Nanobody variants against actin-related protein 2/3 complex subunit 5

The target is actin-related protein 2/3 complex subunit 5: MSKVTLSTEFRKVDVDELDEEKYQDEPEGGDDSDSIASREAEVKKFISGGKNFEALKAALADPPLQTKDEKAKKRNFDIVLDVLTRFKQSDVEEAVNKLNSDQVDVLMKYIYRGFAEPTENSCGILLVWHQFAVASGGVGSIVRVLTSRQTV

The starting nanobody, numbered sequentially along its chain: EVQLVESGGGLVQPGGSLTLSCAASGFTFNVVLSAWYRQAPGKKRELVAGIFSYGFTFYMDSVKGRFTISRDNAKNSVYLQMNSLRAEDTAVYYCARFEQDPRNPELARISWGQGTLVTVSS

Computed backbone of the complex, before any changes:
Amino acid sequence: MSKVTLSTEFRKVDVDELDEEKYQDEPEGGDDSDSIASREAEVKKFISGGKNFEALKAALADPPLQTKDEKAKKRNFDIVLDVLTRFKQSDVEEAVNKLNSDQVDVLMKYIYRGFAEPTENSCGILLVWHQFAVASGGVGSIVRVLTSRQTV
Amino acid sequence: EVQLVESGGGLVQPGGSLTLSCAASGFTFNVVLSAWYRQAPGKKRELVAGIFSYGFTFYMDSVKGRFTISRDNAKNSVYLQMNSLRAEDTAVYYCARFEQDPRNPELARISWGQGTLVTVSS
């Protein structure tokens, strides 16, 4: 799993398994960084238009599984979490049921990232989304998330 | 409000075992998830294992196969059996309880214990 939360990254035996300061903004993950910025813009466009489900689909698209840039992953997670909090709890079941199985697995990755760093403001909605994500994807989705080395 | 009290921590040699307990008292909502977290010196608190109200358990990779979470609803308690302990398991262990009002799921709260220290050292 994401001990990775990171079973891996801090795999680095210390918080910075990477390469440090000299190169903190990793333009090499630039495709991921550009992708995250593009997705953020698309999500914000849908949110401003009141299209929460379209925002959800955009937020779940192309998760940043390849980058090790934790700042970018955190920025991306915050975007996803913002989208999740915009749904009324009564609408969450319908939203999850419109997602395909790959999207449910990606959603589950974000939910478990949220459980790794829970806050009072997020825990209620994360539990609601988890309830319906597990109803749709089964415990198999949870197992896949917890055993995956590719994390959001 | 609920109070969570962890116990069972201590000093143990590598390869040893400990059982942590977390006893809850006070008013509770519907408990959805009970979990153990740990925080090593200088590190962020990290999730270790959890058990949902419907019985499903999960473990982070760093402890899978070595730790077992369980609960006793009659005693309002959650346990963490820790086997094959390693130096990197040294941390303060916290239990956490996620509660939710079933009629209004946004009424959720996280309750934390004060922690119990586990030191794995030769």
């Amino acid at each position: 799993m994401s001990k990775v939360t990171l079973s891996t990254e801090f795999r680095k035996v210390d918080v910075d398994e990477l390469d440090e300061e000299k190169y903190q903004d990793e333009p090499e993950g630039g495709d991921d960084s550009d992708s995250i910025a593009s997705r953020e813009a698309e999500v914000k466009k849908f949110i401003s238009g009141g299209k929460n489900f379209e925002a959800l689909k955009a937020a779940l698209a192309d998760p940043p599984l390849q980058t090790k840039d934790e700042k970018a992953k955190k920025r991306n997670f915050d975007i996803v979490l913002d989208v999740l909090t915009r749904f009324k709890q009564s609408d969450v079941e319908e939203a999850v049921n419109k997602l395909n199985s790959d999207q449910v697995d990606v959603l589950m990755k974000y939910i478990y990232r949220g459980f790794a760093e829970p806050t009072e403001n997020s825990c209620g909605i994360l539990l609601v989304w988890h309830q319906f994500a597990v109803a749709s994807g089964g415990v198999g989705s949870i197992v896949r998330v917890l055993t995956s080395r590719q994390t959001v | 409000e609920v109070q969570l009290v962890e116990s069972g921590g201590g000093l143990v040699q590598p390869g040893g075992s400990l059982t942590l307990s977390c006893a809850a008292s006070g008013f509770t909502f519907n408990v959805v998830l009970s979990a153990w977290y740990r925080q090593a010196p200088g590190k962020k608190r990290e999730l270790v294992a959890g058990i949902f109200s419907y019985g499903f358990t999960f473990y982070m990779d760093s402890v899978k196969g070595r730790f077992t979470i369980s609960r006793d609803n009659a005693k309002n308690s959650v346990y963490l059996q820790m086997n094959s302990l390693r130096a990197e398991d040294t941390a303060v262990y916290y239990c956490a309880r996620f509660e939710q009002d079933p009629r209004n799921p946004e009424l959720a709260r996280i309750s934390w214990g004060q922690g119990t220290l586990v030191t794995v050292s030769s």

All structures and binding effects described here come from computation, not measurement.

The first mutation is E106S, in the binder's CDR3, where Glu106 rests against target Gln89. The variant is predicted to gain affinity and becomes the incumbent, the best design so far and the basis for further changes. Serine hydrogen-bonds to Gln89, probably because its short side chain suits the spacing. Elsewhere, binder Leu33 meets target Phe115, and binder Lys44 forms a salt bridge with target Glu117.

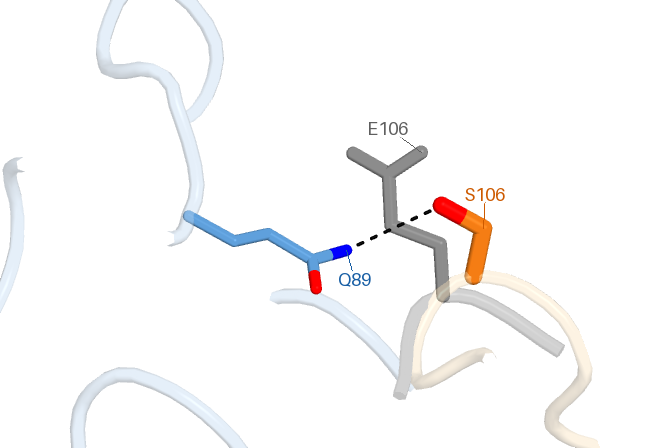
E106S beside target Gln89, with the old side chain gray, the new one orange and the target blue. The close-ups each come from a single predicted structure, whose polar contacts are dashed; the text goes by what most predictions agree on, which may be fewer bonds.

F56D replaces a CDR2 phenylalanine that lies against target Val139 and Ile142. In the model it strongly disfavors binding. No reliable pose emerges, though a carboxylate would plausibly be costly beside these hydrophobic residues.

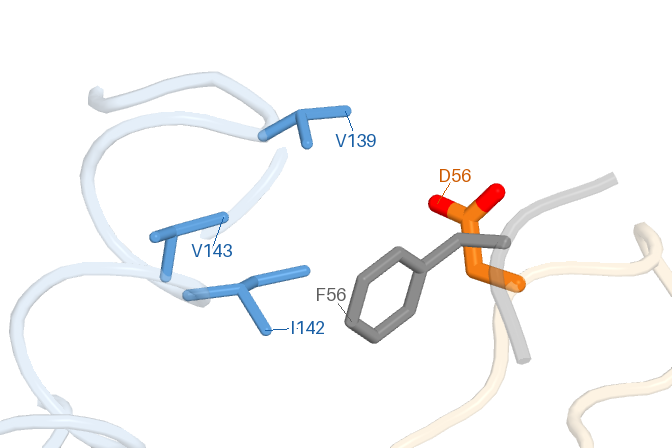
F56D with target Val139, Ile142 and Val143.

P105A removes a CDR3 proline that contacts target Gln89. The nanobody is expected to bind worse. Alanine makes a backbone hydrogen bond to Gln89, but the binder loses its Lys44 salt bridge and the contact of its Phe98 with target Phe115. Proline may help hold the loop in shape.

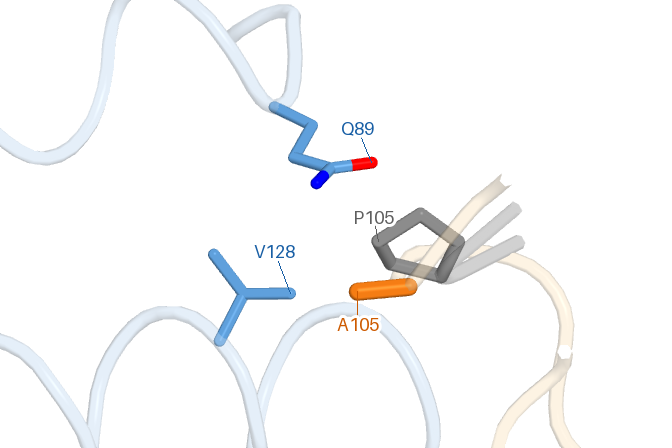
P105A with target Gln89 and Val128.

S106Q exchanges the serine hydrogen-bonded to target Gln89 for a longer polar residue. With it, predicted binding is greatly diminished. The pose shifts, and the glutamine only grazes target Phe87, Gln89, Gly124 and Ile125. Since glutamate also trails serine, length seems to be the difficulty.

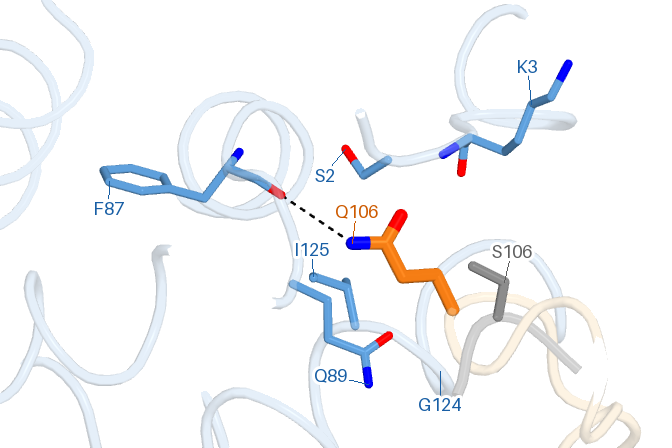
S106Q with target residues including Phe87, Gln89, Gly124 and Ile125.

In CDR1, V32A trims a valine that sits against target Leu127. This variant is predicted to gain considerable affinity, making V32A+E106S the incumbent. Alanine still reaches Leu127, while binder Phe98 loses its contact with target Phe115. The contacts do not explain the gain; perhaps the smaller residue relieves crowding.

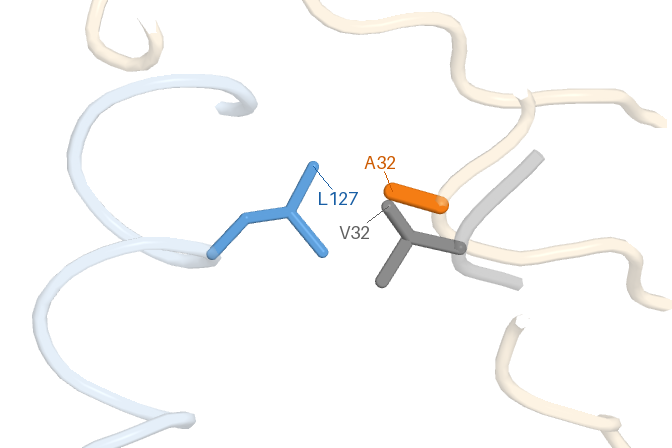
V32A with target Leu127.

F58W enlarges a CDR2 ring that lies on target Tyr112 and Leu146. The mutation heavily disfavors computed binding. Tryptophan keeps both partners, but binder Met60 no longer touches Leu146, suggesting that the indole fits at its neighbor's expense.

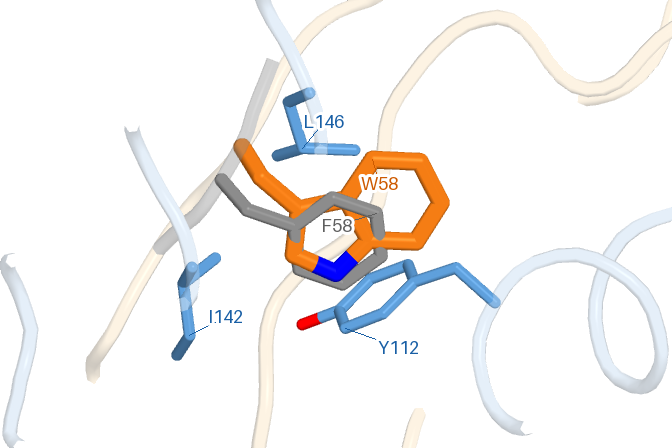
F58W with target Tyr112, Ile142 and Leu146.

A108M lengthens a CDR3 alanine that abuts target Cys123. It is predicted to make the nanobody bind much worse. Methionine spreads across target Cys123, Gly124 and Leu127, while binder Ile110 loses a backbone hydrogen bond to target Glu120. The added bulk probably keeps the loop from seating closely.

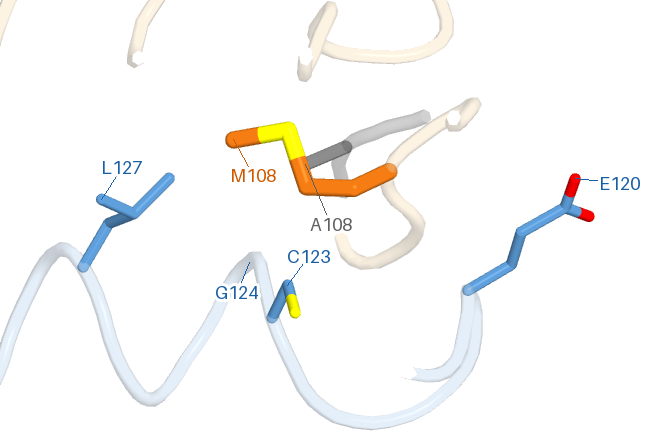
A108M with target Glu120, Cys123, Gly124 and Leu127.

A108S adds a hydroxyl to the same alanine beside target Cys123. In its presence, modelled binding appears essentially unaffected, and the incumbent keeps alanine. Serine hydrogen-bonds to the backbone of target Gly124, and binder Phe98 regains target Phe115. These gains may only repay the cost of taking a hydroxyl out of water.

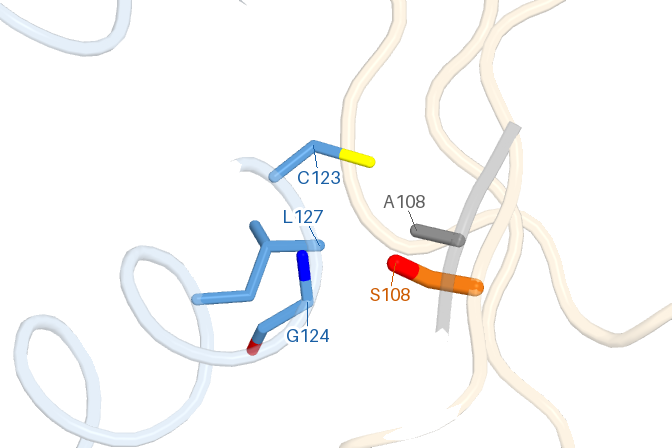
A108S with target Cys123, Gly124 and Leu127.

F52V removes a CDR2 ring that contacts target Phe115 and His130. The variant is expected to keep roughly the incumbent's affinity and is not carried forward. Valine merely brushes His130, so the aromatic contacts seem dispensable when a compact hydrophobic residue takes over.

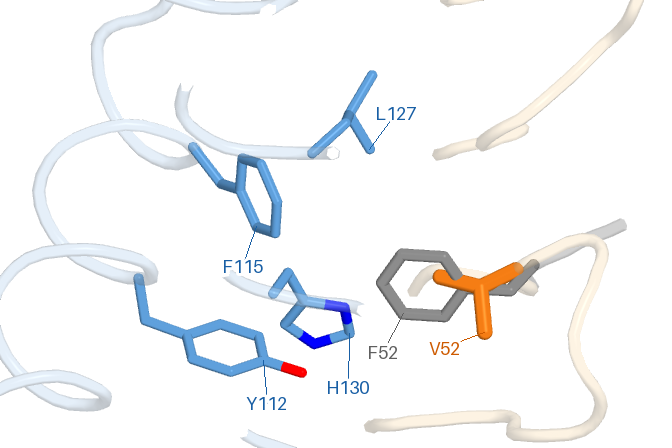
F52V with target Tyr112, Phe115, Leu127 and His130.

F52T puts threonine in place of that same ring against target Phe115 and His130. The calculation has it strongly disfavoring binding. Threonine also just brushes His130, and binder Leu47 loses target Phe115. Because threonine and valine are nearly the same shape, the likely problem is a hydroxyl in largely nonpolar surroundings.

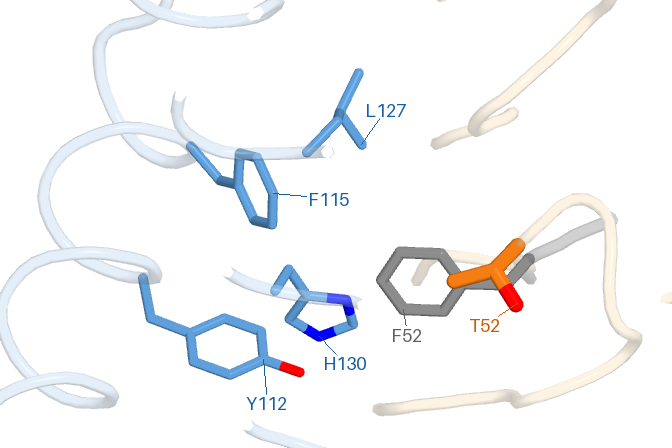
F52T with target Tyr112, Phe115, Leu127 and His130.

F52M offers a flexible hydrophobic chain where Phe52 meets target Phe115 and His130. The nanobody is predicted to bind far worse. Methionine retains only His130, and binder Leu47 parts from target Ala116. Hydrophobicity alone is apparently insufficient, and the more constrained shapes of phenylalanine and valine may matter.

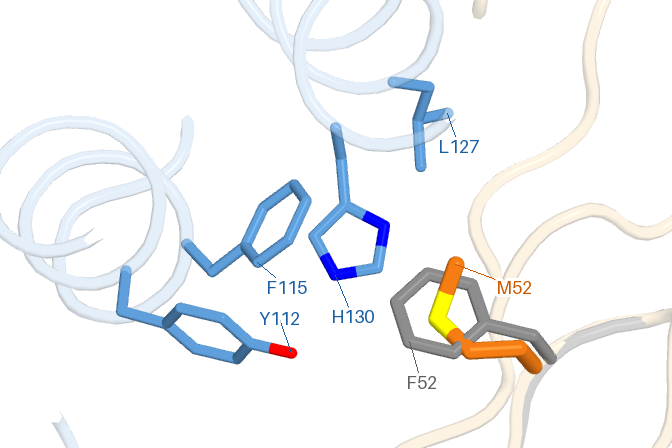
F52M with target Tyr112, Phe115, Leu127 and His130.

Back in CDR3, A108F places a ring where alanine touches target Cys123. With this mutation, computed binding falls sharply. The ring lands on target Gly124 and Leu127 instead, while binder Gln100 and Pro105 lose target Leu127 and Gln89, respectively. As with methionine, a large residue here seems to displace the surrounding loop.

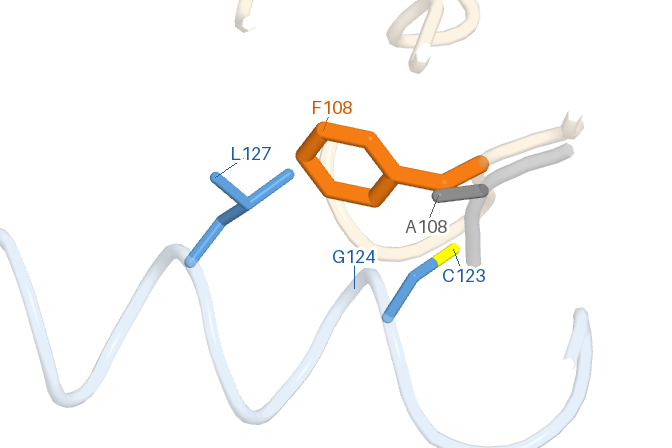
A108F with target Cys123, Gly124 and Leu127.

F56T substitutes a small, uncharged residue for the CDR2 ring on target Val139 and Ile142. The variant is predicted to gain affinity, and V32A+F56T+E106S becomes the incumbent. Threonine only skims target Val134 and Ile142, but binder Tyr54 now rests on and hydrogen-bonds to target His130, and binder Leu33 reaches target Leu127. Removing the ring without adding a charge may let these residues settle in.

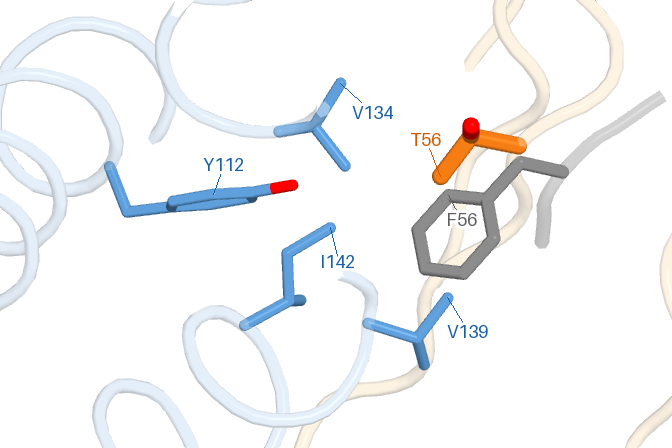
F56T with target Tyr112, Val134, Val139 and Ile142.

R103G strips the side chain from a CDR3 arginine that has no persistent contact with the target. Its predicted influence on binding is about neutral, and arginine stays. Glycine makes no lasting contact either, consistent with a position outside the interface.

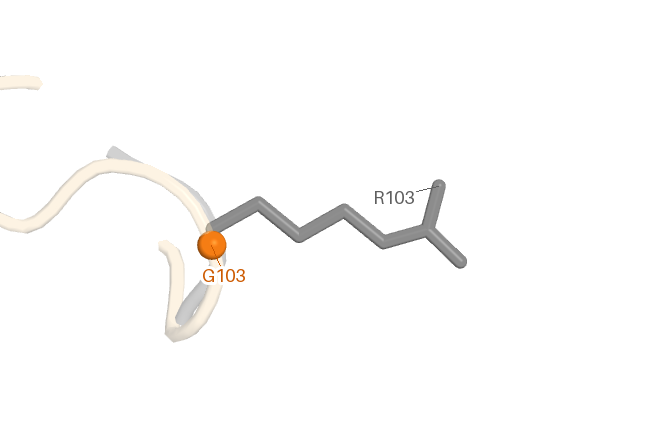
R103G, with no target residue near enough to be drawn.

T56D introduces a charge where the binder's threonine lightly touches target Val134 and Ile142. It is expected to make the nanobody bind worse. Aspartate finds no stable partner, and binder Tyr54 loses its packing against target His130 and Gln131, although binder Tyr37 gains target Ala116. Again, a carboxylate seems poorly suited to this hydrophobic patch.

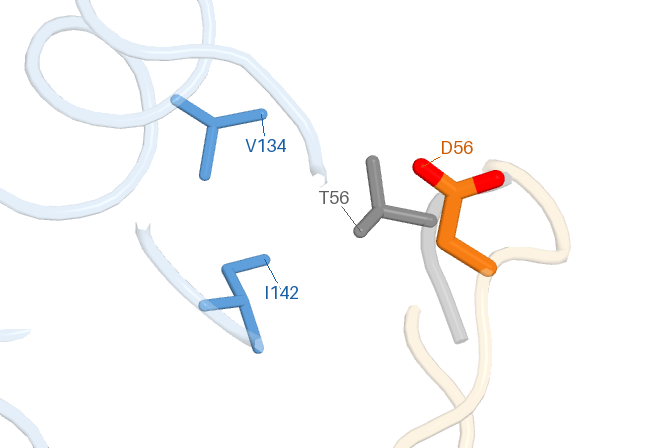
T56D with target Val134 and Ile142.

F52Q puts an amide in place of binder Phe52, which in this incumbent touches target Phe115, Leu127 and His130. In its presence, modelled binding appears greatly diminished. The nanobody adopts a different pose, with glutamine hydrogen-bonding to the backbone of target Thr119, Glu120 and Cys123 and resting against Cys123. Those bonds presumably cannot make up for the original hydrophobic fit.

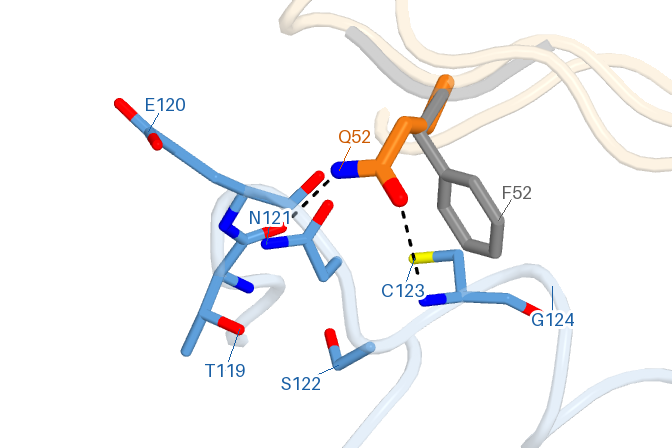
F52Q, with the old binder laid onto the new pose, beside target residues Thr119 through Gly124.

F52M now comes on the Thr56 background, replacing the ring against target Phe115, Leu127 and His130. The variant is predicted to lose affinity. The pose shifts and methionine holds no consistent contact, again suggesting that a flexible chain anchors this site poorly.

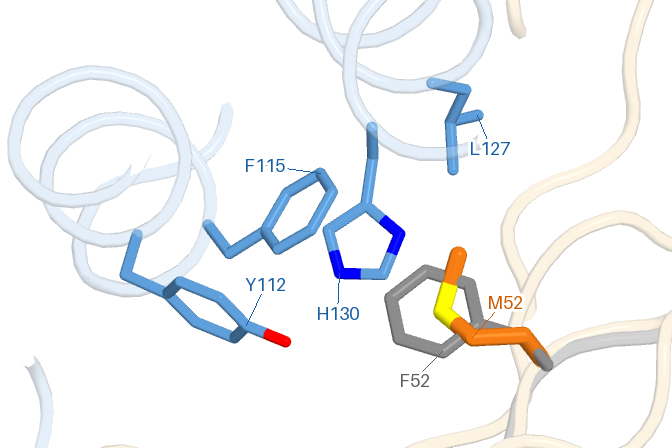
F52M on the Thr56 background, with target Tyr112, Phe115, Leu127 and His130.

The best design overall is V32A+F56T+E106S, which has a confidently modelled interface and is predicted to bind far better than the start.

Its sequence: EVQLVESGGGLVQPGGSLTLSCAASGFTFNVALSAWYRQAPGKKRELVAGIFSYGTTFYMDSVKGRFTISRDNAKNSVYLQMNSLRAEDTAVYYCARFEQDPRNPSLARISWGQGTLVTVSS

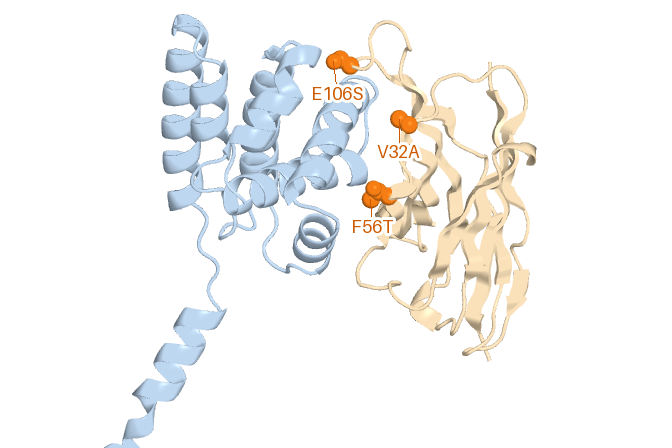
The final complex, with the target pale blue, the binder pale orange and the side chains changed by V32A+F56T+E106S as orange spheres.

The predictions favor a binder that covers the target's hydrophobic helical surface and the adjoining loop. Binder Leu33, Leu47 and Phe52 gather around target Phe115, while binder Ala32, Leu33, Phe52 and Gln100 meet target Leu127. Binder Tyr37, Phe98, Ile110 and Trp112 surround target Pro118, and binder Phe58 and Met60 cover target Leu146. Polar links complete the interface, from binder Tyr37 to the backbone of target Phe115, Lys44 to target Glu117, Tyr54 to target His130, Asn104 and Ser106 to target Gln89, and the backbones of Ser106 and Ile110 to target Ile125 and Glu120, respectively.

On the binder, the predictions favor small residues at several positions: alanine at 32, uncharged threonine at 56, serine at 106, and alanine or serine at 108. They also favor proline at 105, phenylalanine at 58, and phenylalanine at 52, where valine does about as well in the one background tested. They disfavor aspartate at 56, polar or flexible residues at 52, tryptophan at 58, and long or bulky side chains at 106 and 108. A mutation's own new contacts are a poor guide here unless the neighboring residues keep theirs.